# Side-chain requirements of an antibody Fv directed at alanine dehydrogenase

The target is a bacterial alanine dehydrogenase, possibly a single domain of it: MKIGVPKEIKDKENRVALTPAGARALVEAGHEVLVQGGAGLGSGFLDTEYLAAGARSVGVEEAWDAELVLKVKNPSNRNMAI

The starting Fv has the sequence: VH: EVQLVESGGGLVQPGGSLRLSCAASGFTSRVLIIHWVRQAPGKGLEWVGWINIQLGLTDYADSVKGRFTISADTSKNTAYLQMNSLRAEDTAVYYCARFKDDDNYWGQGTLVTVSS VL: DIQMTQSPSSLSASVGDRVTITCRASQDVLDVLAWYQQKPGKAPKLLIYSASSLKSGVPSRFSGSGSGTDFTLTISSLQPEDFATYYCQQSQLEPYTFGQGTKVEIK

Modelled complex:
């Protein structure tokens, strides 16, 4: 399954929906994990940490156009798995 | 077939406003992100911003924040670029585009001229 | 912002020549780098995505290489239809930025 992790766009949102450790777990379970570049920076996770976990670093299109999209829940926008 | 078609360009005075349209057709993706990119005459390409048409989520380049607004009409599969407080340096051909790996398409562009 | 610097800014070459254009990023963009061709009065056309992947329908004389901060577009045997301006683009981090362009002219 393609799993996308977009960068959160809400003002002052520093969290990310998936950590590198979580990404490793999903990759080991056989999923393709697509992390938008910079998605983890607000939480201190470098893009290279996601690459080391077996994820791909992608643009905004690929992160959103995945089969499942993981997002931080917030009052200004919500996204459910498709 | 897949198409992106811009419209709405023209001549406008400094301080004026103009709305551009980007009509998308032939896309089968359930999520469509459309970027706006501009090119001043004889110059390079500058990214302006994007919209997720289905969700209405947007982001912008700093150079246009506060003056430009990107919106969408999902029933028409169309993105809009509302440009306010226009300046001479906003003169450019405006493109809408999709940047998804091999699935990369650009419209033909629409010229905006900001001149007194 | 990530600055993308292309070299050279322009070049003249003959049909059949090998042409090399470089693109340098001011910080690491991994492999999230595209190459475009643009002819006068036309929109850019994608040649290469993900640094080295050839877009469907693009002739195999075009190739891309590199990762991190240094990237190269190569035209192995220049054809008359290849004179155009070439741009690199990073989409690793917003704002997405383009190189200033390289104009390729036929001698």
């Amino acid at each position: 399954m393609k799993i996308g992790v977009p960068k959160e766009i809400k003002d002052k949102e520093n969290r990310v929906a998936l950590t590198p450790a979580g990404a490793r777990a999903l990759v080991e379970a056989g999923h393709e994990v697509l992390v938008q570049g910079g998605a983890g920076l607000g939480s201190g996770f470098l893009d290279t940490e996601y690459l080391a976990a077996g994820a791909r670093s992608v643009g905004v299109e690929e992160a959103w156009d995945a089969e499942l999209v993981l997002k931080v829940k917030n009052p200004s926008n919500r996204n459910m798995a498709i | 077939e897949v198409q992106l078609v811009e419209s709405g360009g023209g001549l406008v005075q400094p301080g004026g406003s103009l709305r551009l349209s980007c009509a998308a057709s032939g896309f089968t993706s359930r999520v469509l992100i459309i970027h706006w990119v501009r090119q001043a005459p004889g110059k390079g390409l500058e990214w302006v911003g994007w919209i997720n048409i289905q969700l209405g989520l947007t982001d912008y380049a700093d150079s246009v924040k506060g003056r430009f607004t990107i919106s969408a009409d999902t029933s028409k599969n169309t993105a809009y670029l509302q440009m306010n407080s226009l300046r001479a340096e906003d003169t450019a051909v405006y493109y809408c585009a999709r940047f998804k790996d091999d699935d990369n398409y650009w419209g033909q562009g629409t010229l905006v001229t900001v001149s007194s | 912002d990530i600055q993308m610097t292309q070299s050279p800014s322009s070049l003249s070459a003959s049909v059949g020549d090998r042409v090399t254009i470089t693109c340098r990023a001011s910080q690491d963009v991994l492999d999230v780098l595209a190459w475009y061709q643009q002819k006068p009065g036309k929109a850019p056309k994608l040649l290469i995505y993900s640094a080295s992947s050839l877009k469907s329908g693009v002739p195999s004389r075009f190739s891309g290489s590199g990762s991190g901060t240094d990237f190269t577009l190569t035209i192995s045997s220049l054809q008359p239809e290849d004179f155009a301006t070439y741009y690199c683009q990073q989409s690793q981090l917003e704002p997405y930025t383009f190189g200033q362009g390289t104009k390729v002219e036929i001698k």

The site centres on a helical stretch of the target, where acidic E61, E62 and D65 lie alongside hydrophobic V60 and W64. VH covers most of this stretch, while VL extends towards strand residue S57 and a second helix carrying D47 and L51. Numbering is sequential along each chain, and binder residues are marked VH or VL, whereas unmarked residues belong to the target.

All structures and binding effects here are computational predictions, with no experimental measurement behind them. Each variant is compared with the parent, the best design so far, and only advantageous variants are carried forward.

## The VH loops around W64

The first variant, VH S29N, replaces a CDR-H1 serine that grazes D65. It is predicted to be tolerated. Asparagine is just as loosely engaged, so this exchange of small polar groups probably matters little.

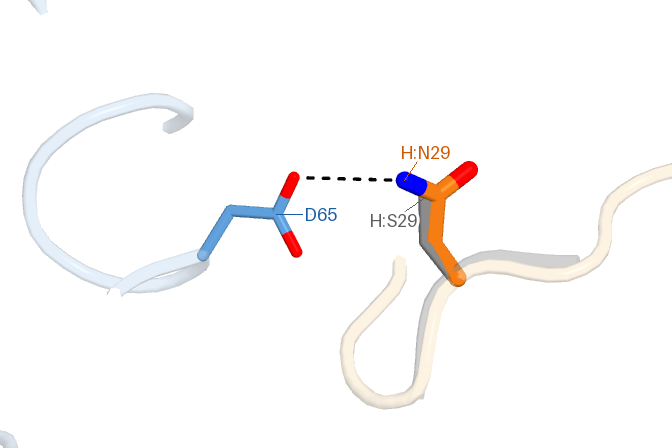
VH S29N near D65, with the old side chain in gray, the new one in orange and target residues in blue. In every panel, a dashed line is a polar contact in that particular model; the text follows the consensus of the predictions, so the two can differ.

VH N52L alters a CDR-H2 residue that brushes W64, and the accompanying VL L33F alters one with no persistent target contact. The pair is predicted to be advantageous and becomes the parent. VH L52 rests against W64, while VL F33 remains out of contact. Covering the indole with a nonpolar side chain is a plausible explanation, although neither substitution is tested alone.

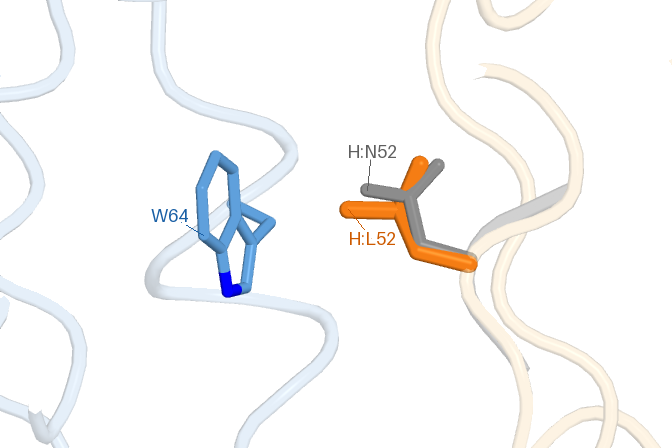
VH N52L and target W64.

VH S29N returns together with VH L52K, which replaces the leucine lying on W64. The prediction is that this combination is damaging. Lysine still meets W64, and VL V32 gains contact with V58. Since VH S29N alone is neutral, the likelier cause is the charge introduced beside the hydrophobic patch.

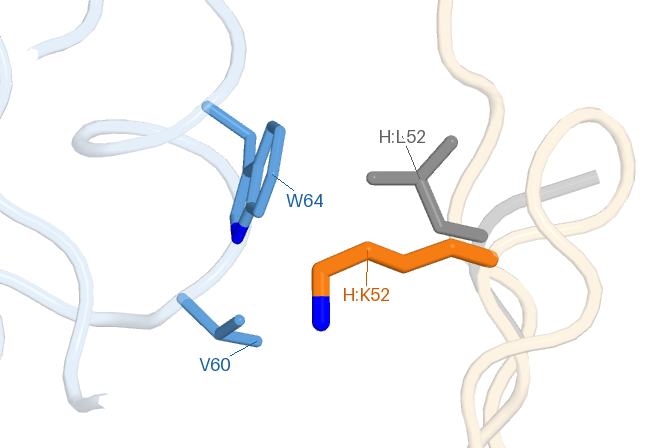
VH L52K with V60 and W64.

VH I33M, W50I and F99H change three central residues. VH I33 sits against V60, E61 and W64, VH W50 against I9 and V60, and VH F99 makes a backbone hydrogen bond with E61. The variant is predicted to be severely damaging. No reliable binding arrangement emerges, perhaps because so much of the core is reshaped at once.

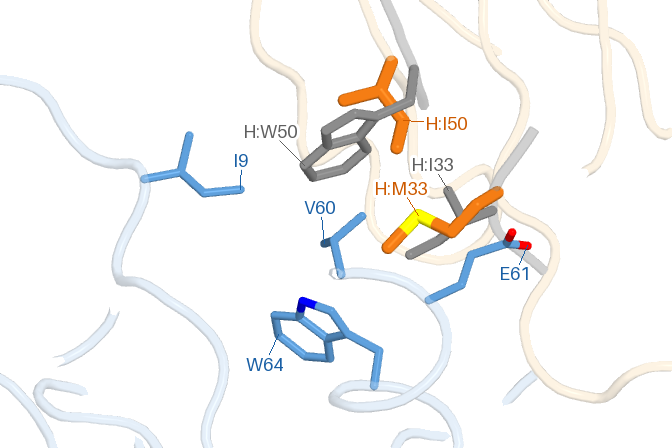
VH I33M and W50I with I9, V60, E61 and W64.

VH I33K revisits that position over V60, E61 and W64, paired with VL Q92T, which replaces a glutamine hydrogen-bonded to D47 and S57. Severe damage is again predicted, and the complex cannot be modelled with confidence. Lysine might complement E61 but would suit its hydrophobic neighbours poorly, and threonine may be too short to preserve the glutamine's bonds.

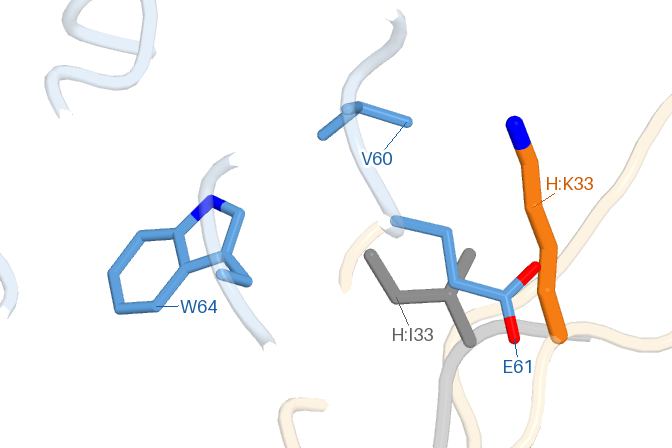
VH I33K with V60, E61 and W64.

## CDR-L1 and the two helices

In CDR-L1, VL L30F replaces a leucine that contacts L51. This substitution is predicted to be advantageous and is retained. Phenylalanine spreads over D47, T48 and L51, and VL V32 meets V58, although VH D101 loses a backbone hydrogen bond with E62. The broad ring probably succeeds by covering more of the helix face.

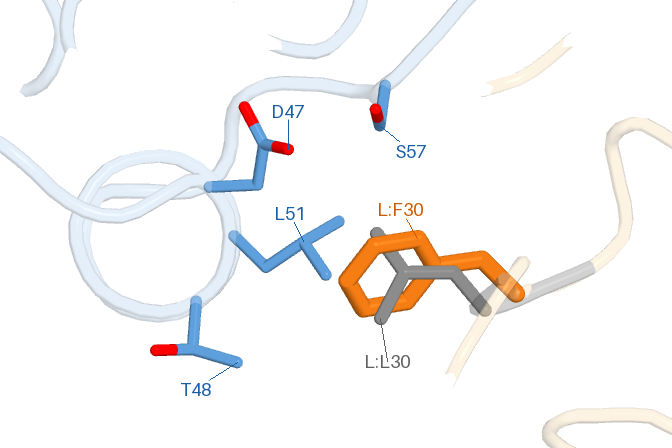
VL L30F with D47, T48, L51 and S57.

VH R98I and K100Y remove two basic CDR-H3 residues. In this parent the arginine only skims D65, whereas the lysine lies against E61 and D65 and forms a salt bridge with the latter. Together they are predicted to be damaging. Isoleucine makes no lasting contact and tyrosine touches only E61, suggesting a cost for leaving D65 without a partner.

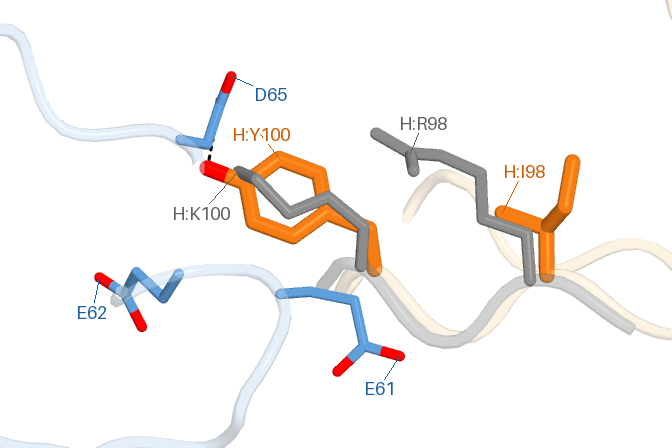
VH K100Y and R98I with E61, E62 and D65.

The next variant combines VH L57G, VH D101N and VL L93T. VH L57 contacts I9 and W64, VH D101 presses on the similarly charged E62, and VL L93 lightly touches G37, G38 and L41. The predicted effect is damaging. Asparagine hydrogen-bonds to E62, but glycine scarcely reaches I9 and threonine only brushes G37. Lost hydrophobic packing may outweigh any relief of charge repulsion.

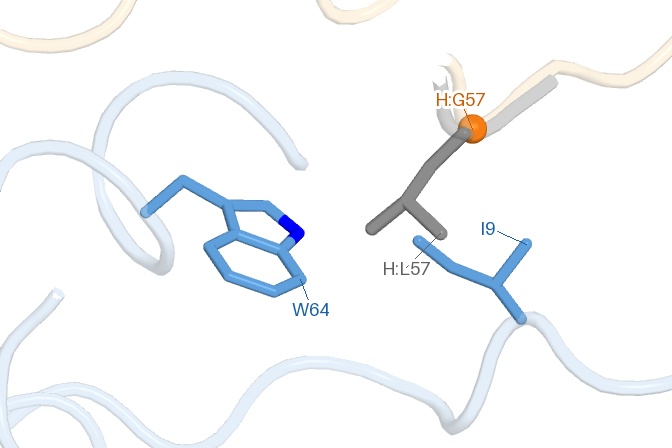
VH L57G with I9 and W64.

## The VL loops and CDR-H3

VL S50R replaces a CDR-L2 serine that has no regular contact with the target. It is predicted to be advantageous and joins the parent. The arginine lies close to R56, a like charge, so the contacts do not explain the gain.

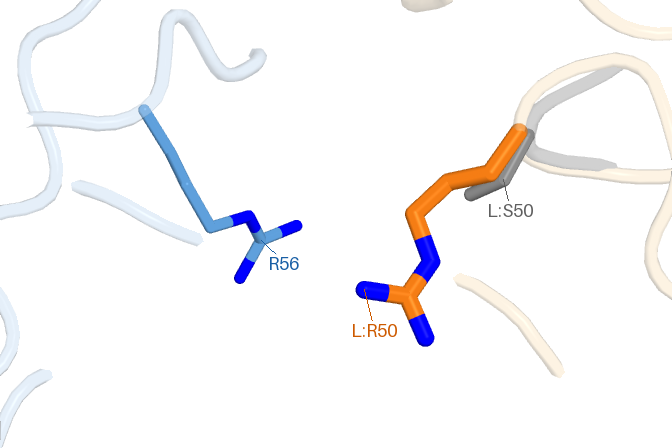
VL S50R and target R56.

VL L93P changes the CDR-L3 leucine that skims G37, G38 and L41. Proline here is predicted to be damaging. It only grazes G37, although VL Q92 gains packing against G37 and VL Y96 a hydrogen bond to the V60 backbone. The loss may reflect proline's constraint on the loop, or removal of the leucine's light contacts.

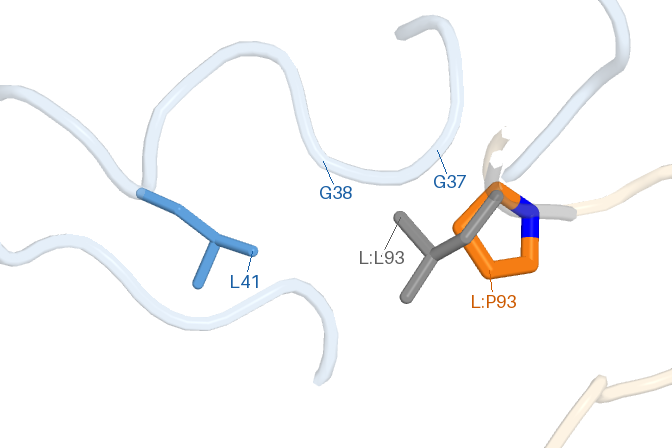
VL L93P with G37, G38 and L41.

VH F99L, VH K100H and VL S91K all lie near the acidic helix. VH F99 now barely reaches E61 and E62, VH K100 contacts E61 and pairs with D65, and VL S91 brushes G59. The set is predicted to be advantageous, and all three are kept.

VL K91 forms salt bridges with E61 and E62, VH L99 makes a backbone hydrogen bond with E61, and VH H100 lies against all three acids while hydrogen-bonding to D65. Elsewhere, VL V32 meets S57, VL R50 rests on R56 and VL Y96 bonds to the V60 backbone. Fuller pairing of the carboxylates is the likely benefit, but the credit cannot be divided.

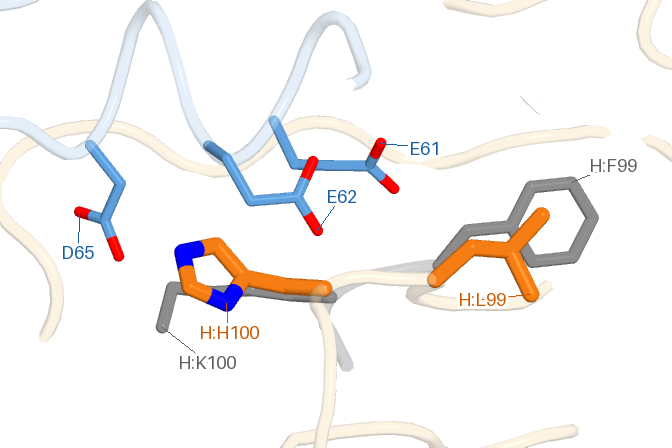
VH K100H and F99L with E61, E62 and D65.

VH D102G removes a CDR-H3 aspartate that does not engage the target. The substitution is predicted to be tolerated. Glycine also stays clear, while E61 loses its salt bridge with VL K91 and gains a backbone hydrogen bond with VH H100, changes that may offset each other.

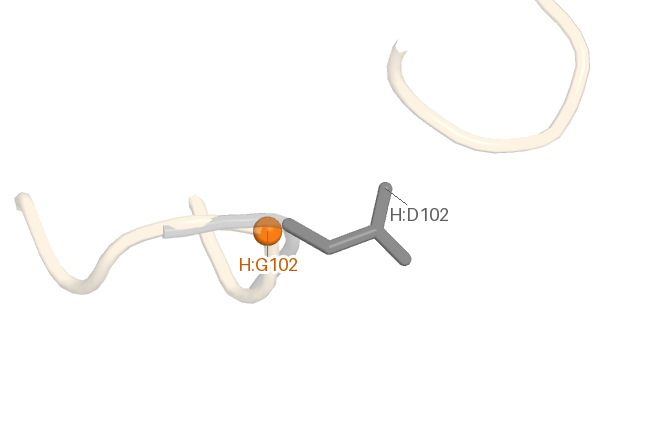
VH D102G, with no target residue near enough to draw.

## The rim and centre of the interface

VH R30K, VL R50K and VL Q92F come as a group. VH R30 bonds to the A66 backbone and touches I82, VL R50 lies on R56, and VL Q92 hydrogen-bonds to D47 and S57. The variant is predicted to be damaging. VH K30 loses contact, and VL F92 lies against G37 and D47 without the hydrogen bonds. VL K50, still near R56, gains a salt bridge with E62, but the VH R98 bridge to D65 and the VH L99 bond to E61 disappear. The scattered loss of polar contacts probably dominates.

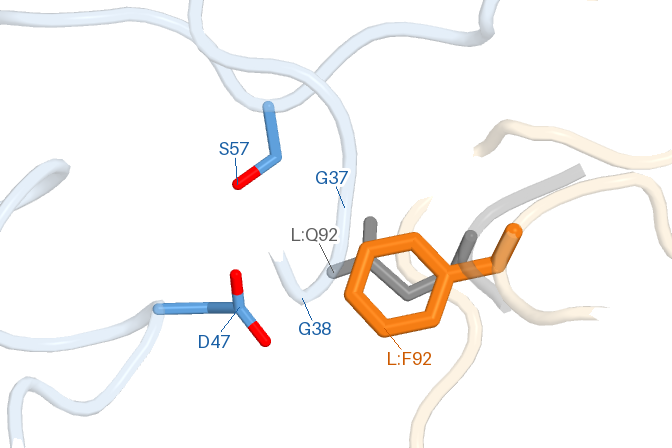
VL Q92F with G37, G38, D47 and S57.

VH D101T, VL F30I and VL E94N replace, respectively, an aspartate that contacts E62 and shares a backbone hydrogen bond with it, the ring covering D47, T48 and L51, and a glutamate grazing Q36. This combination is also predicted to be damaging. Threonine adds a hydrogen bond to E62 and asparagine makes no stable contact, while isoleucine reaches only L51. That smaller footprint resembles the original leucine's and is a likely contributor.

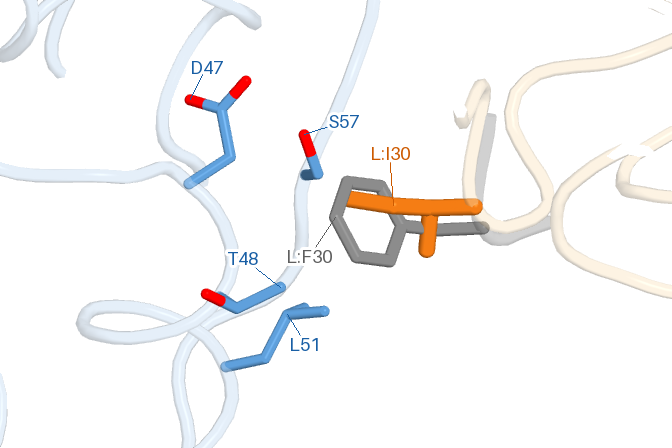
VL F30I with D47, T48, L51 and S57.

VH I33G removes the side chain seated against V60, E61 and W64. The deletion is predicted to be damaging. Glycine hardly touches E61, which loses VL K91 as a partner and gains bonds with VH R98 and H100. This polar rearrangement apparently cannot replace the isoleucine's packing.

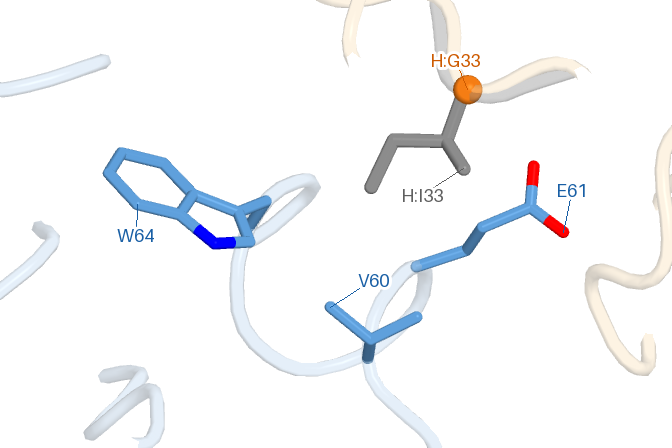
VH I33G with V60, E61 and W64.

VH N104D and VL S52T alter two residues without sustained target contact. Both together are predicted to be tolerated. Neither new side chain engages the target, which probably explains the neutrality, despite added backbone hydrogen bonds between VH R30 and W64 and between VH H100 and E61.

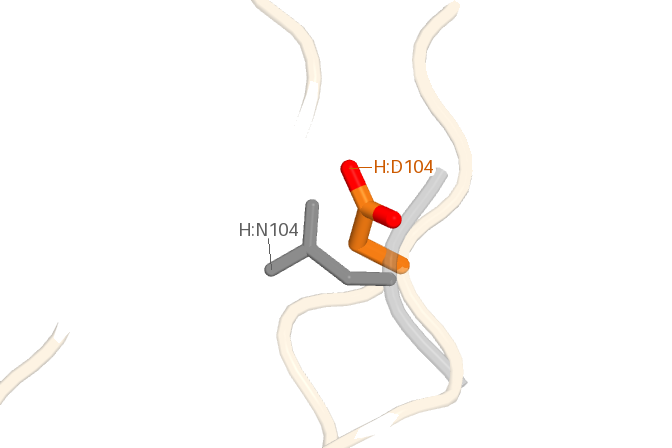
VH N104D, with no target residue close enough to show.

VH H100Q replaces the histidine that spans E61, E62 and D65 and hydrogen-bonds to D65. Glutamine is predicted to be tolerated. It preserves those contacts and adds a backbone bond with E61, though the VH V31 contact with W64 and the VH R98 bridge to D65 are lost. A neutral hydrogen-bond donor thus seems sufficient here.

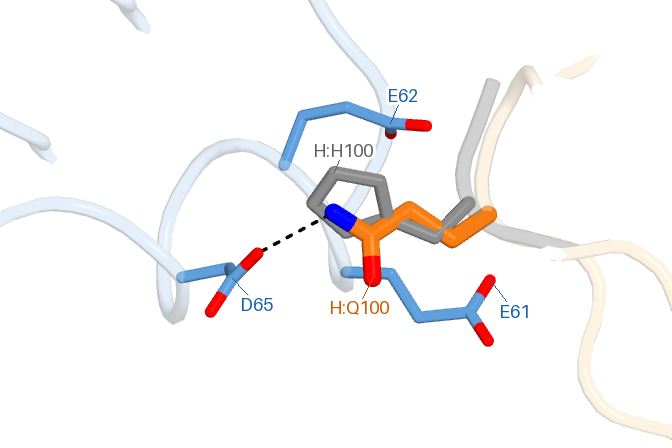
VH H100Q with E61, E62 and D65.

## What the target asks of a binder

The best design carries VH N52L, F99L and K100H with VL L30F, L33F, S50R and S91K. It has a confidently modelled interface and is predicted to be strongly advantageous relative to the starting Fv.

Its sequence is: VH: EVQLVESGGGLVQPGGSLRLSCAASGFTSRVLIIHWVRQAPGKGLEWVGWILIQLGLTDYADSVKGRFTISADTSKNTAYLQMNSLRAEDTAVYYCARLHDDDNYWGQGTLVTVSS VL: DIQMTQSPSSLSASVGDRVTITCRASQDVFDVFAWYQQKPGKAPKLLIYRASSLKSGVPSRFSGSGSGTDFTLTISSLQPEDFATYYCQQKQLEPYTFGQGTKVEIK

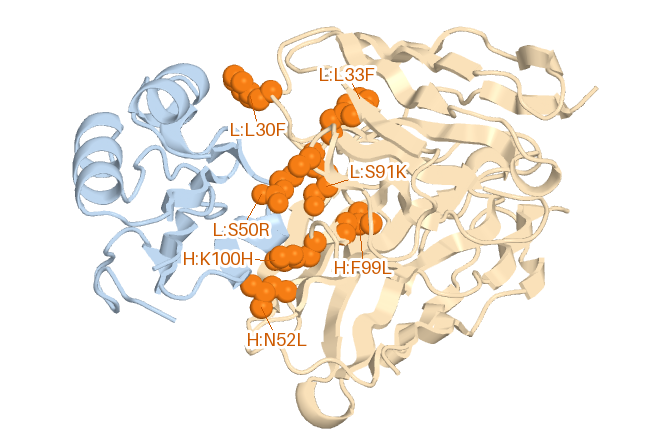
The final complex, with the target in pale blue, the binder in pale orange and side chains that differ from the start as orange spheres.

The predictions favour hydrophobic cover over I9, V60 and W64, supplied by VH I33, W50, L52, L55 and L57, and an aromatic ring at VL 30 across D47, T48 and L51. Around E61, E62 and D65 they favour basic or hydrogen-bonding partners: VL K91, VH H35, VH R98, and histidine or glutamine at VH 100. They also favour keeping VL Q92 for D47 and S57, and arginine over serine at VL 50, although the reason for the latter is unclear.

The changes to avoid, on these predictions, are glycine at VH 33, proline at VL 93 and probably lysine at VH 52. Evidence from combined substitutions also cautions against shrinking VH L57 or VL F30, reshaping several core residues together, and stripping D65 of its partners. Peripheral VH 29, 102 and 104 and VL 52 accept the substitutions tried but offer no predicted gain.